Mutating a nanobody against adipose-secreted signaling protein

The target was adipose-secreted signaling protein from Pectinidae, possibly just one domain of it.

Target sequence: MDPKENNGEHAHVHFEAEQVKAHDLEIQLKYVSEGRVEVHLGFLQMFHHYTVKFCIQDRLSEDIVADPSKNLYVHLKEYSPTEDGLGHNIEVEFHAIKEKLINETLTIKSSTDQTQTLDLLFMARVLGKGKGVPAIKNGIHCYKMDTEDDTDAHSDWQGF

Starting nanobody, numbered sequentially along the chain: QVQLQESGGGLVQPGGSLRLSCTASESLSNIVVMGWYRQISGKERELVARIFFVLGIIDYSDSVKGRFTITRDNTKNTVYLQMNSLKRGDTAVYYCNAKKYYGSSPKDIWGQGTQVTVSS

Predicted starting complex, target first:
């Protein structure tokens, strides 16, 4: 059993239920090791394309670069330094193109010293057609849904 | 919202020690900076110590360096401030602060404060 689940039990016992529910609507960041952050997106819908906005703390330079992504799921779109200077506001595109649990890494680096890196591990469960409509977390916005021309949509929505 | 609960304040003689604790309502892995500020009567709130969880950096104000130590215990979602060699000038209300980054803006969260009084 994941220790994080046990920690959730502690939080539920000691704090207001409304605070716990509000927490569940936010993108959760887990700083799991030096240079690695898990970005928990929760449940997403298949054939949807999202913008995902969140803040991170980091030591990277104000200007950052992303390694070229070779995966089909996540790409850096925009960034800016936070007002307090302790990290970055990040916007990525996330493409929910396959029904599965997705774990994809996006590596960002200081533009001035590319040995200073941070791995962002994006984690999402993509739900297929008819599997329900998930509650989308704050900071996640669908900007495009695939159509019949994109995905053989007659089979995807008319046949079911 | 994250809530912070402080404890450990009190009355102590000069040269004595106290240990403050601050417990967060959720896992510290969602919080990127935690620290202690204090408000000396008649003055503005000032930084005492803070720990950057991601970076492992610890900042201390000059007035407490060498005397105070900040640490954390992720299993209890708690941050501690060990205060040694206390001076009368350390008398203040001590506030826990946490900074969480999510959505498009960072958020500061404050505890309600705990009184530390150093007197003989």
């Amino acid at each position: 059993m994941d220790p994080k689940e046990n920690n959730g039990e502690h939080a539920h016992v000691h704090f207001e239920a409304e605070q716990v529910k509000a927490h569940d609507l936010e993108i959760q960041l887990k700083y799991v090791s030096e240079g690695r952050v898990e970005v928990h997106l929760g449940f997403l819908q298949m054939f949807h394309h999202y913008t995902v906005k969140f803040c991170i703390q980091d030591r990277l330079s104000e200007d950052i670069v992303a390694d070229p992504s070779k995966n089909l799921y996540v790409h850096l779109k925009e960034y800016s330094p936070t007002e307090d200077g302790l990290g970055h506001n990040i916007e990525v595109e996330f493409h929910a193109i396959k029904e599965k649990l997705i774990n994809e890494t996006l590596t960002i680096k200081s533009s001035t010293d590319q040995t200073q890196t941070l791995d962002l591990l994006f984690m999402a469960r993509v739900l297929g057609k008819g599997k329900g409509v998930p509650a989308i977390k704050n900071g996640i916005h669908c900007y495009k849904m695939d159509t019949e021309d994109d995905t053989d949509a007659h089979s995807d929505w008319q046949g079911f | 919202q994250v809530q912070l609960q402080e404890s450990g304040g009190g009355l102590v003689q000069p040269g004595g020690s106290l240990r403050l604790s601050c417990t967060a309502s959720e896992s510290l892995s969602n919080i990127v900076v935690m620290g202690w500020y204090r408000q000396i009567s008649g003055k503005e709130r000032e930084l005492v110590a803070r720990i950057f969880f991601v970076l492992g950096i610890i900042d201390y104000s000059d007035s407490v360096k060498g005397r105070f130590t900040i640490t954390r215990d992720n299993t209890k979602n708690t941050v501690y401030l060990q205060m040694n060699s206390l001076k009368r000038g350390d008398t203040a209300v001590y506030y826990c602060n946490a900074k969480k980054y999510y959505g498009s803006s960072p958020k500061d969260i404050w505890g309600q404060g705990t009184q530390v009084t150093v007197s003989s």

Every structure and binding outcome described here came from computation rather than experiment.

The first design carried S29D+F52Y+V54E, and its predicted effect on affinity was detrimental. In the starting binder, S29 lay against target K30, F52 against target Q57 and L86, and V54 against target Y31. The mutant could not be placed reliably. A carboxylate may have been a poor substitute for valine beside an aromatic ring, though the other mutations could equally have been responsible.

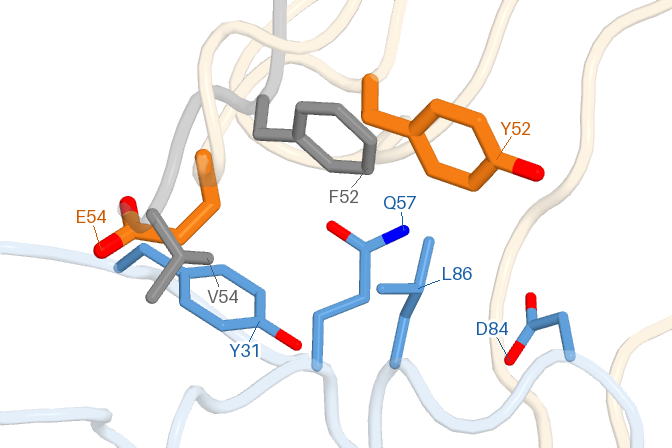
V54E and F52Y near target Y31, Q57, D84 and L86, with old side chains gray, new ones orange and target residues blue. Only one of the repeated predictions is pictured each time, with dashes for its possible hydrogen bonds; the text follows the consensus of the predictions, so the two can differ.

Swapping in F53M+I57L+K99L left the nanobody a weaker predicted binder than the start. Binder F53 had no consistent contact, I57 rested on target R59, and K99 formed a salt bridge with target D84 while touching L86. Leucine could not supply that charge pairing, which may help explain why no convincing complex emerged.

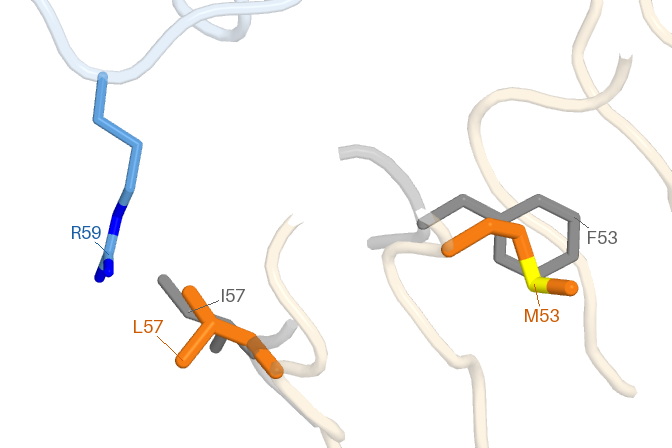
I57L and F53M, with target R59.

Under I57R+Y101R+Y102G, modelled affinity moved downward, and the binding mode became uncertain. In CDR3, binder Y101 had covered target C55, I56 and T82, and Y102 had leaned on target E26. The design removed both rings and put an arginine where I57 had met target R59, so lost packing and charge repulsion were both plausible causes.

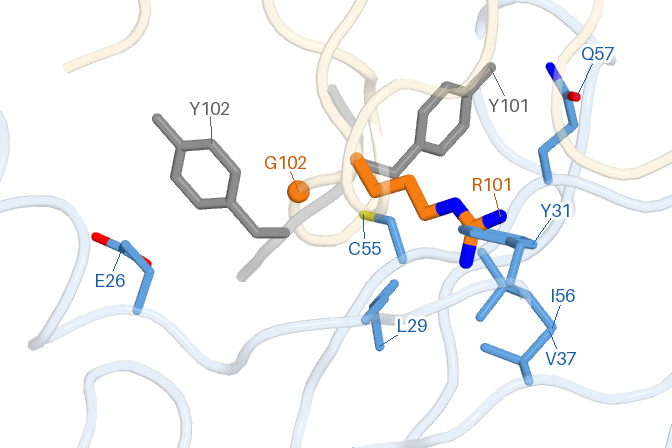
Y101R and Y102G laid onto the earlier pose, with target E26, L29, Y31, V37, C55, I56 and Q57.

In the presence of V32L+V54S+S105V, predicted binding appeared diminished. Binder V32 and V54 had both touched target Y31, with V32 also reaching Q57, while S105 had no regular partner. One valine grew and the other became small and polar, perhaps spoiling the fit around Y31, but there was no dependable pose to check this against.

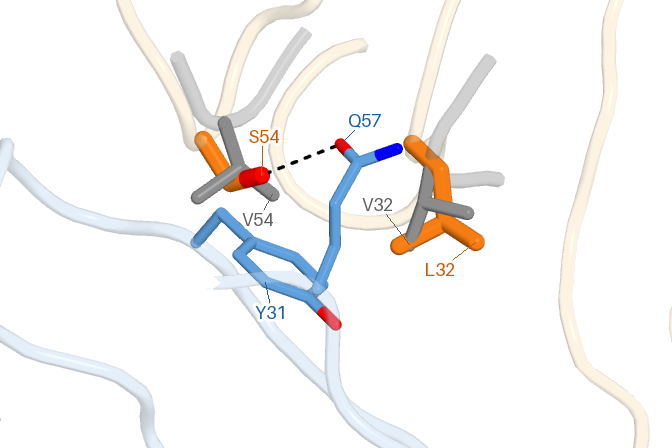
V54S and V32L beside target Y31 and Q57.

With Y102P alone, the nanobody was expected to bind less strongly, and it had no well-defined position on the target. The tyrosine had packed against target E26, and its neighbor, binder G103, made a main-chain hydrogen bond with target C55. Proline lacks an amide hydrogen and restricts the backbone, so it may have disturbed this stretch of CDR3.

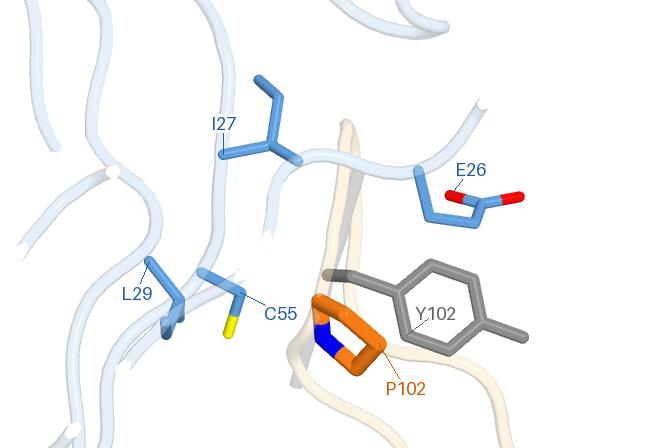
Y102P with target E26, I27, L29 and C55.

The predicted effect of E26G on affinity was beneficial, and this became the best design so far. Neither glutamate nor glycine at this CDR1 position made steady contact with the target. The pose shifted, however, bringing binder V54 against target S33 and binder L55 against target E34. The effect was presumably indirect, perhaps through a more flexible CDR1.

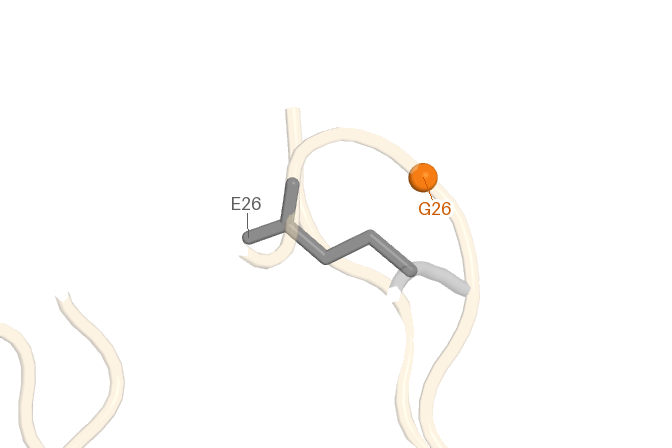
E26G, with the old binder laid onto the new pose and no target residue near enough to draw.

Adding N30D+F52N+Y101L to the E26G design gave a much weaker predicted binder with no trustworthy pose. Binder N30 had hydrogen-bonded to target Q28 and the backbone of L29, and F52 had rested on target Q57 and L86. Binder Y101 now lay on target I56 and Q57 and hydrogen-bonded to D84. Aspartate lacks asparagine's side-chain donor and leucine lacks tyrosine's hydroxyl, so several polar links were probably at risk together.

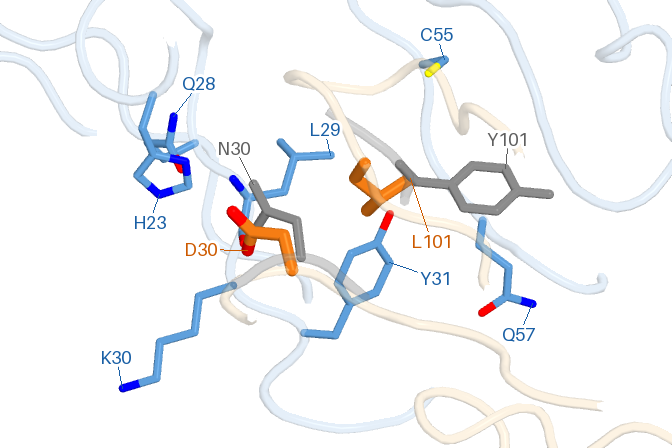
Y101L and N30D laid onto the earlier pose, with target H23, Q28, L29, K30, Y31, C55 and Q57.

Under R50F+S105D+P106G, computed affinity fell far below that of the best design so far. Binder R50 had packed against target L86, S105 had grazed target C55, and P106 had sat on C55 and T82. The mutant did not dock convincingly. Glycine may have loosened CDR3, and the net loss of positive charge may have been unwelcome near target D84.

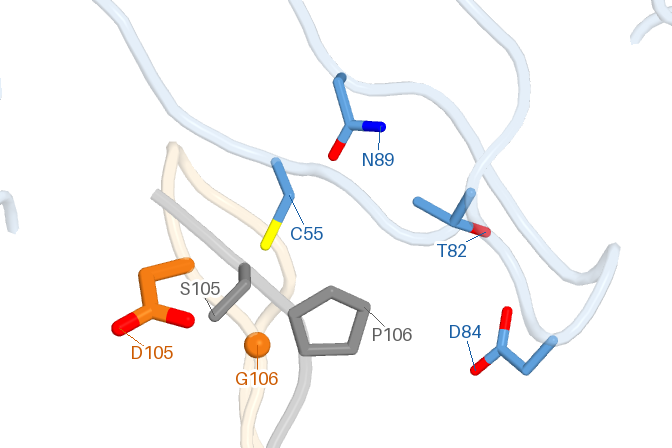
P106G and S105D laid onto the earlier pose, with target C55, T82, D84 and N89.

With N30L+F52W+G103D, modelled binding appeared greatly diminished, and the placement was again unreliable. Leucine could not reproduce binder N30's side-chain hydrogen bonding near target Q28 and L29, and tryptophan added bulk where F52 had met target Q57 and L86. Aspartate introduced a charged side chain where G103 had paired with the backbone of target C55. Any of these could have upset the fit.

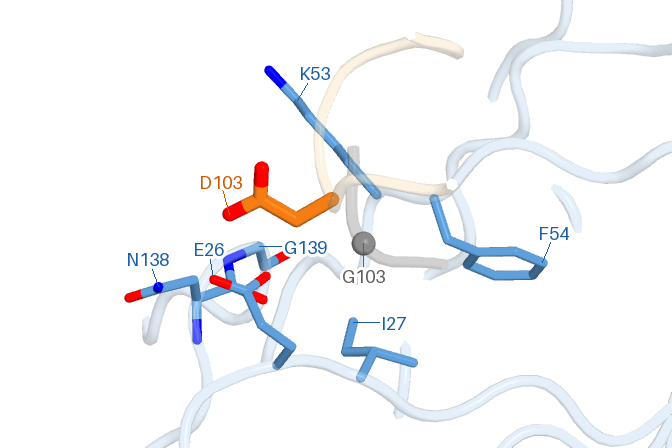
G103D with target E26, I27, K53, F54, N138 and G139.

Mutated to carry F52S+Y102V+S104A, the nanobody was predicted to bind far more strongly, and all three mutations were carried forward alongside E26G. Binder S52 hydrogen-bonded to target Q57, where phenylalanine had only packed. V102 kept the contact with target E26, and A104 settled against target K53, which serine had only brushed.

Nearby, binder V33 reached target L86, R50 hydrogen-bonded to the backbone of target D84, and L55 met target Q57. Binder V32 left target Y31, and the contacts with target S33 and E34 disappeared. Smaller side chains may have let the loops seat more closely, although no single mutation could be credited.

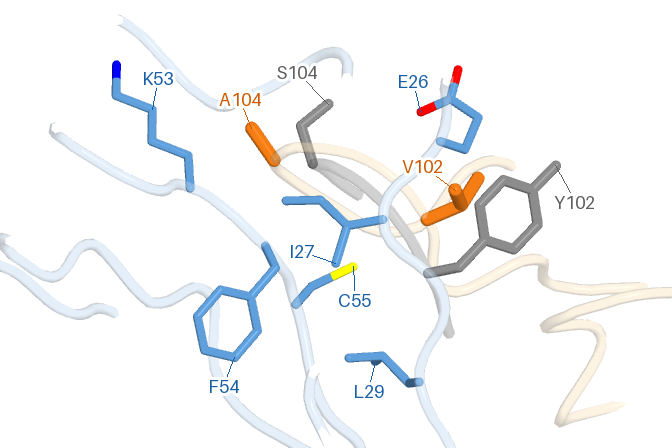
Y102V and S104A with target E26, I27, L29, K53, F54 and C55.

On this new background, the expected effect of V32Y was severely detrimental. Binder V32 had packed against target Q57, and with tyrosine there the complex could not be modelled with confidence. The larger ring may have been hard to accommodate with the loops arranged as they were in this design.

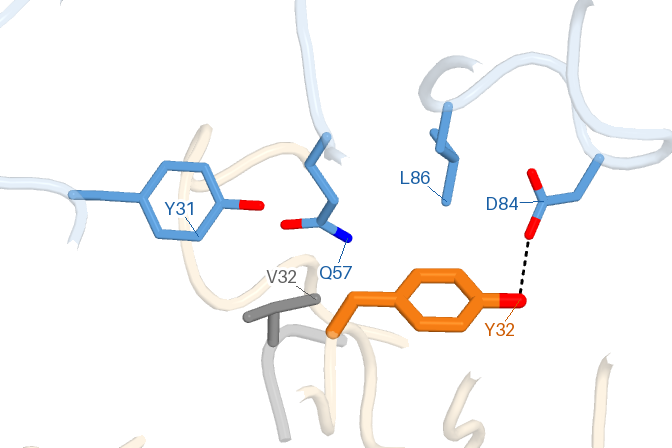
V32Y with target Y31, Q57, D84 and L86.

Introducing L55I+I57H+P106Q made a weaker predicted binder than the best design so far. Binder L55 had spanned target Q57, D58 and R59, with a backbone hydrogen bond to R59, whereas isoleucine kept only the packing on Q57 and R59. H57 scarcely reached target R59, on which I57 had rested. Q106 preserved proline's contacts with target C55 and T82, and binder V32 gained a backbone hydrogen bond to target Q57. The looser hold of CDR2 seemed the likeliest cost.

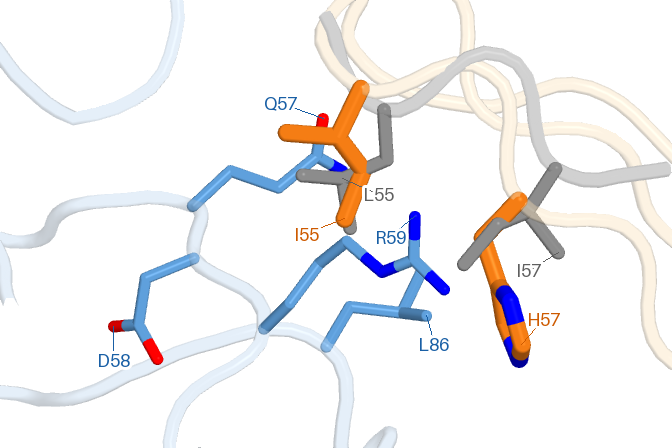
L55I and I57H with target Q57, D58, R59 and L86.

Under G26E+V54L+V102Y, which included two returns to starting residues, predicted affinity dropped steeply. Binder position 26 still made no steady contact, L54 touched target Y31 and Q57 as valine had, and Y102 met target E26 as V102 had. Only the packing of binder Y101 on target T82 was lost, so the contacts did little to explain so large a fall.

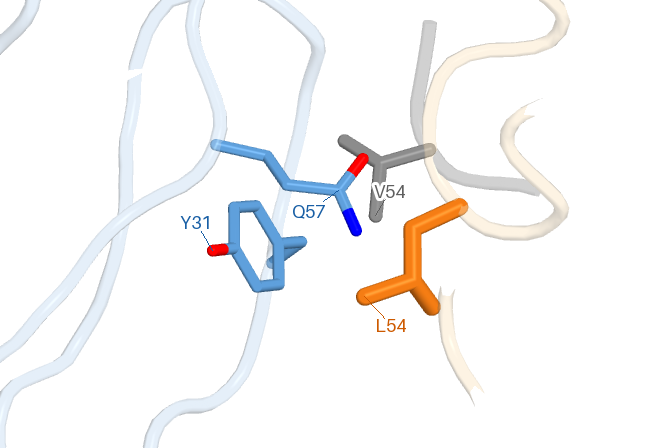
V54L beside target Y31 and Q57.

In the presence of R50F+Y101F+P106N, computed binding appeared much reduced. Binder F50 still touched target L86 but lost arginine's hydrogen bond to the D84 backbone. F101 stayed on target C55, I56 and Q57, but gave up T82 and the hydrogen bond to D84. N106 kept target C55, left T82 and made its own hydrogen bond to D84.

Binder K99 regained its salt bridge to target D84 and its contact with L86, but binder D108 came close to the like-charged D84, and L55 lost its backbone bond to target R59. The new interactions around D84 apparently did not make up for the old ones.

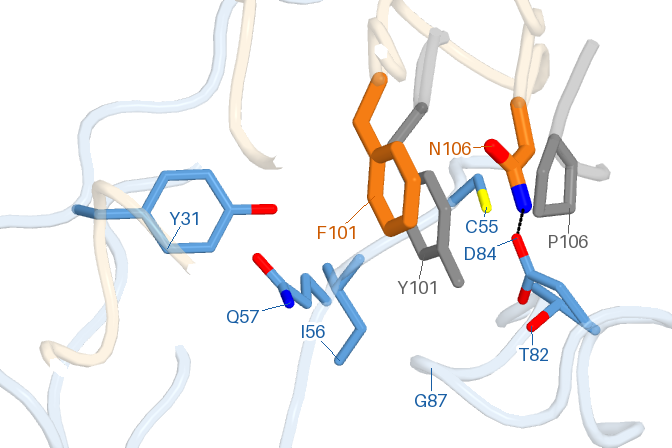
Y101F and P106N with target Y31, C55, I56, Q57, T82, D84 and G87.

Given G26E+V32Y+S105P, the nanobody was expected to bind more strongly, and this became the best design so far. Binder E26 made no steady contact, Y32 only skimmed target Q57 where valine had packed, and P105 brushed target C55 and N89 much as serine had. Elsewhere, binder N30 gained a backbone hydrogen bond to target Q57, V33 packed on Q57, and Y101 left target T82. The main-chain bond with target C55 passed from binder G103 to V102.

V32Y alone had been very damaging, and G26E undid an earlier gain, so context evidently mattered. Proline may have reshaped CDR3 in a way that let the tyrosine fit, but S105P was never tried alone.

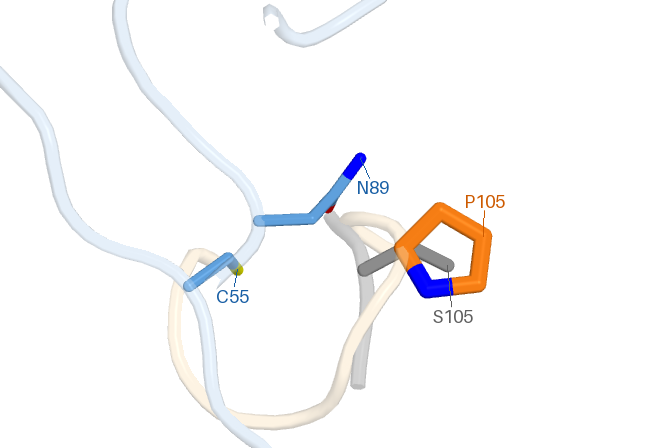
S105P with target C55 and N89.

The modelled effect of R50E on this design was strongly detrimental, leaving no credible pose. Binder R50 had lain against target L86, near the acidic D84, so glutamate may have brought repulsion as well as a shorter reach. The earlier designs with neutral phenylalanine here had also fared poorly, consistent with a preference for arginine itself.

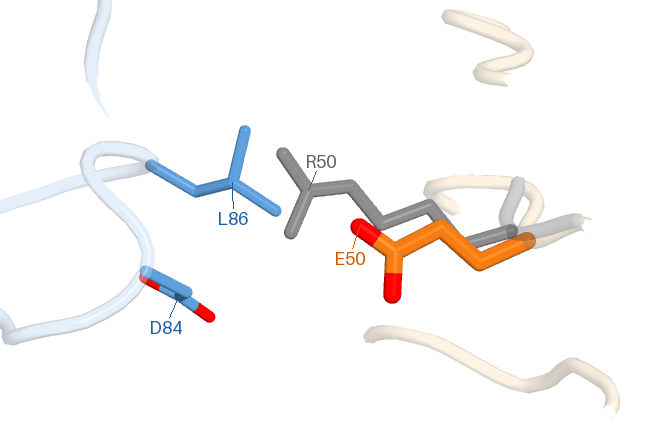
R50E laid onto the earlier pose, with target D84 and L86.

Swapping in R50M+L55H+Y101V produced a far weaker predicted binder whose position was unresolved. Binder R50 had touched target L86, and L55 had covered target Q57, D58 and L86 while its backbone bonded to R59. Binder Y101 had lain across target C55, I56 and Q57 and hydrogen-bonded to D84. Removing a positive charge, an aliphatic side chain and a phenol together probably undermined the center of the interface.

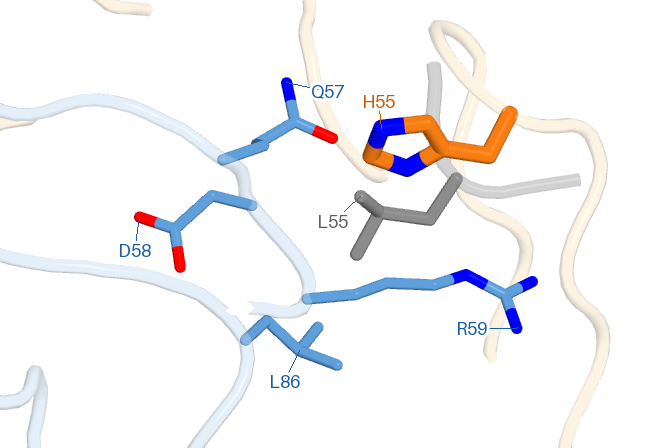
L55H laid onto the earlier pose, with target Q57, D58, R59 and L86.

The best design overall therefore differed from the start by V32Y+F52S+Y102V+S104A+S105P, with glutamate restored at binder position 26. Its interface was modelled with confidence, and its predicted binding was far better than the starting nanobody's.

Final sequence: QVQLQESGGGLVQPGGSLRLSCTASESLSNIYVMGWYRQISGKERELVARISFVLGIIDYSDSVKGRFTITRDNTKNTVYLQMNSLKRGDTAVYYCNAKKYVGAPPKDIWGQGTQVTVSS

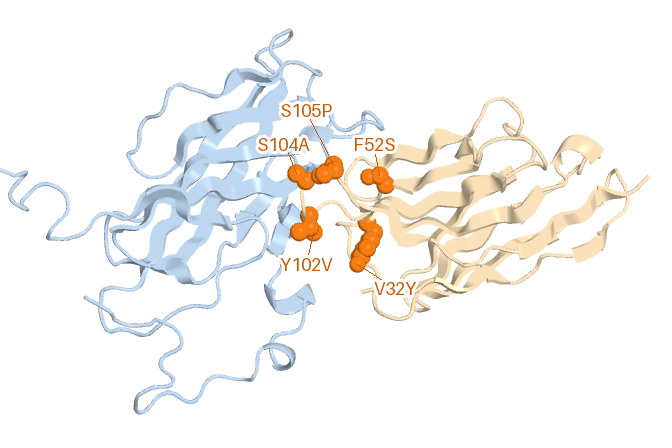
The whole final complex, with the target pale blue, the binder pale orange and side chains that differ from the start as orange spheres.

The predictions favored a binder that gathered around the target's C55 to R59 stretch and the nearby D84 and L86. Target Q57 was the hub, hydrogen-bonded by binder S52 and the backbone of N30, and enclosed by V33, V54, L55 and Y101. In CDR2, the favored pattern was a small polar residue at 52 and aliphatic ones at 54, 55 and 57, which covered target Y31, D58, R59 and L86. Binder position 50 was best left as arginine, against target L86, and K99 stayed beside target D84.

In CDR3, the models favored tyrosine at 101, with a ring to pack and a hydroxyl for target D84. Compact residues followed it: V102 touched target E26 and paired with the C55 backbone, A104 met target F54 and N89, and P106 sat on target C55 and T82, next to a second proline at 105.

The clearest things to avoid were glutamate at binder position 50, proline at 102, and tyrosine at 32 without accompanying changes. Every design that replaced Y101, L55, I57 or P106 was also predicted to bind less well, but those mutations always came in groups, so the case for each residue is less certain.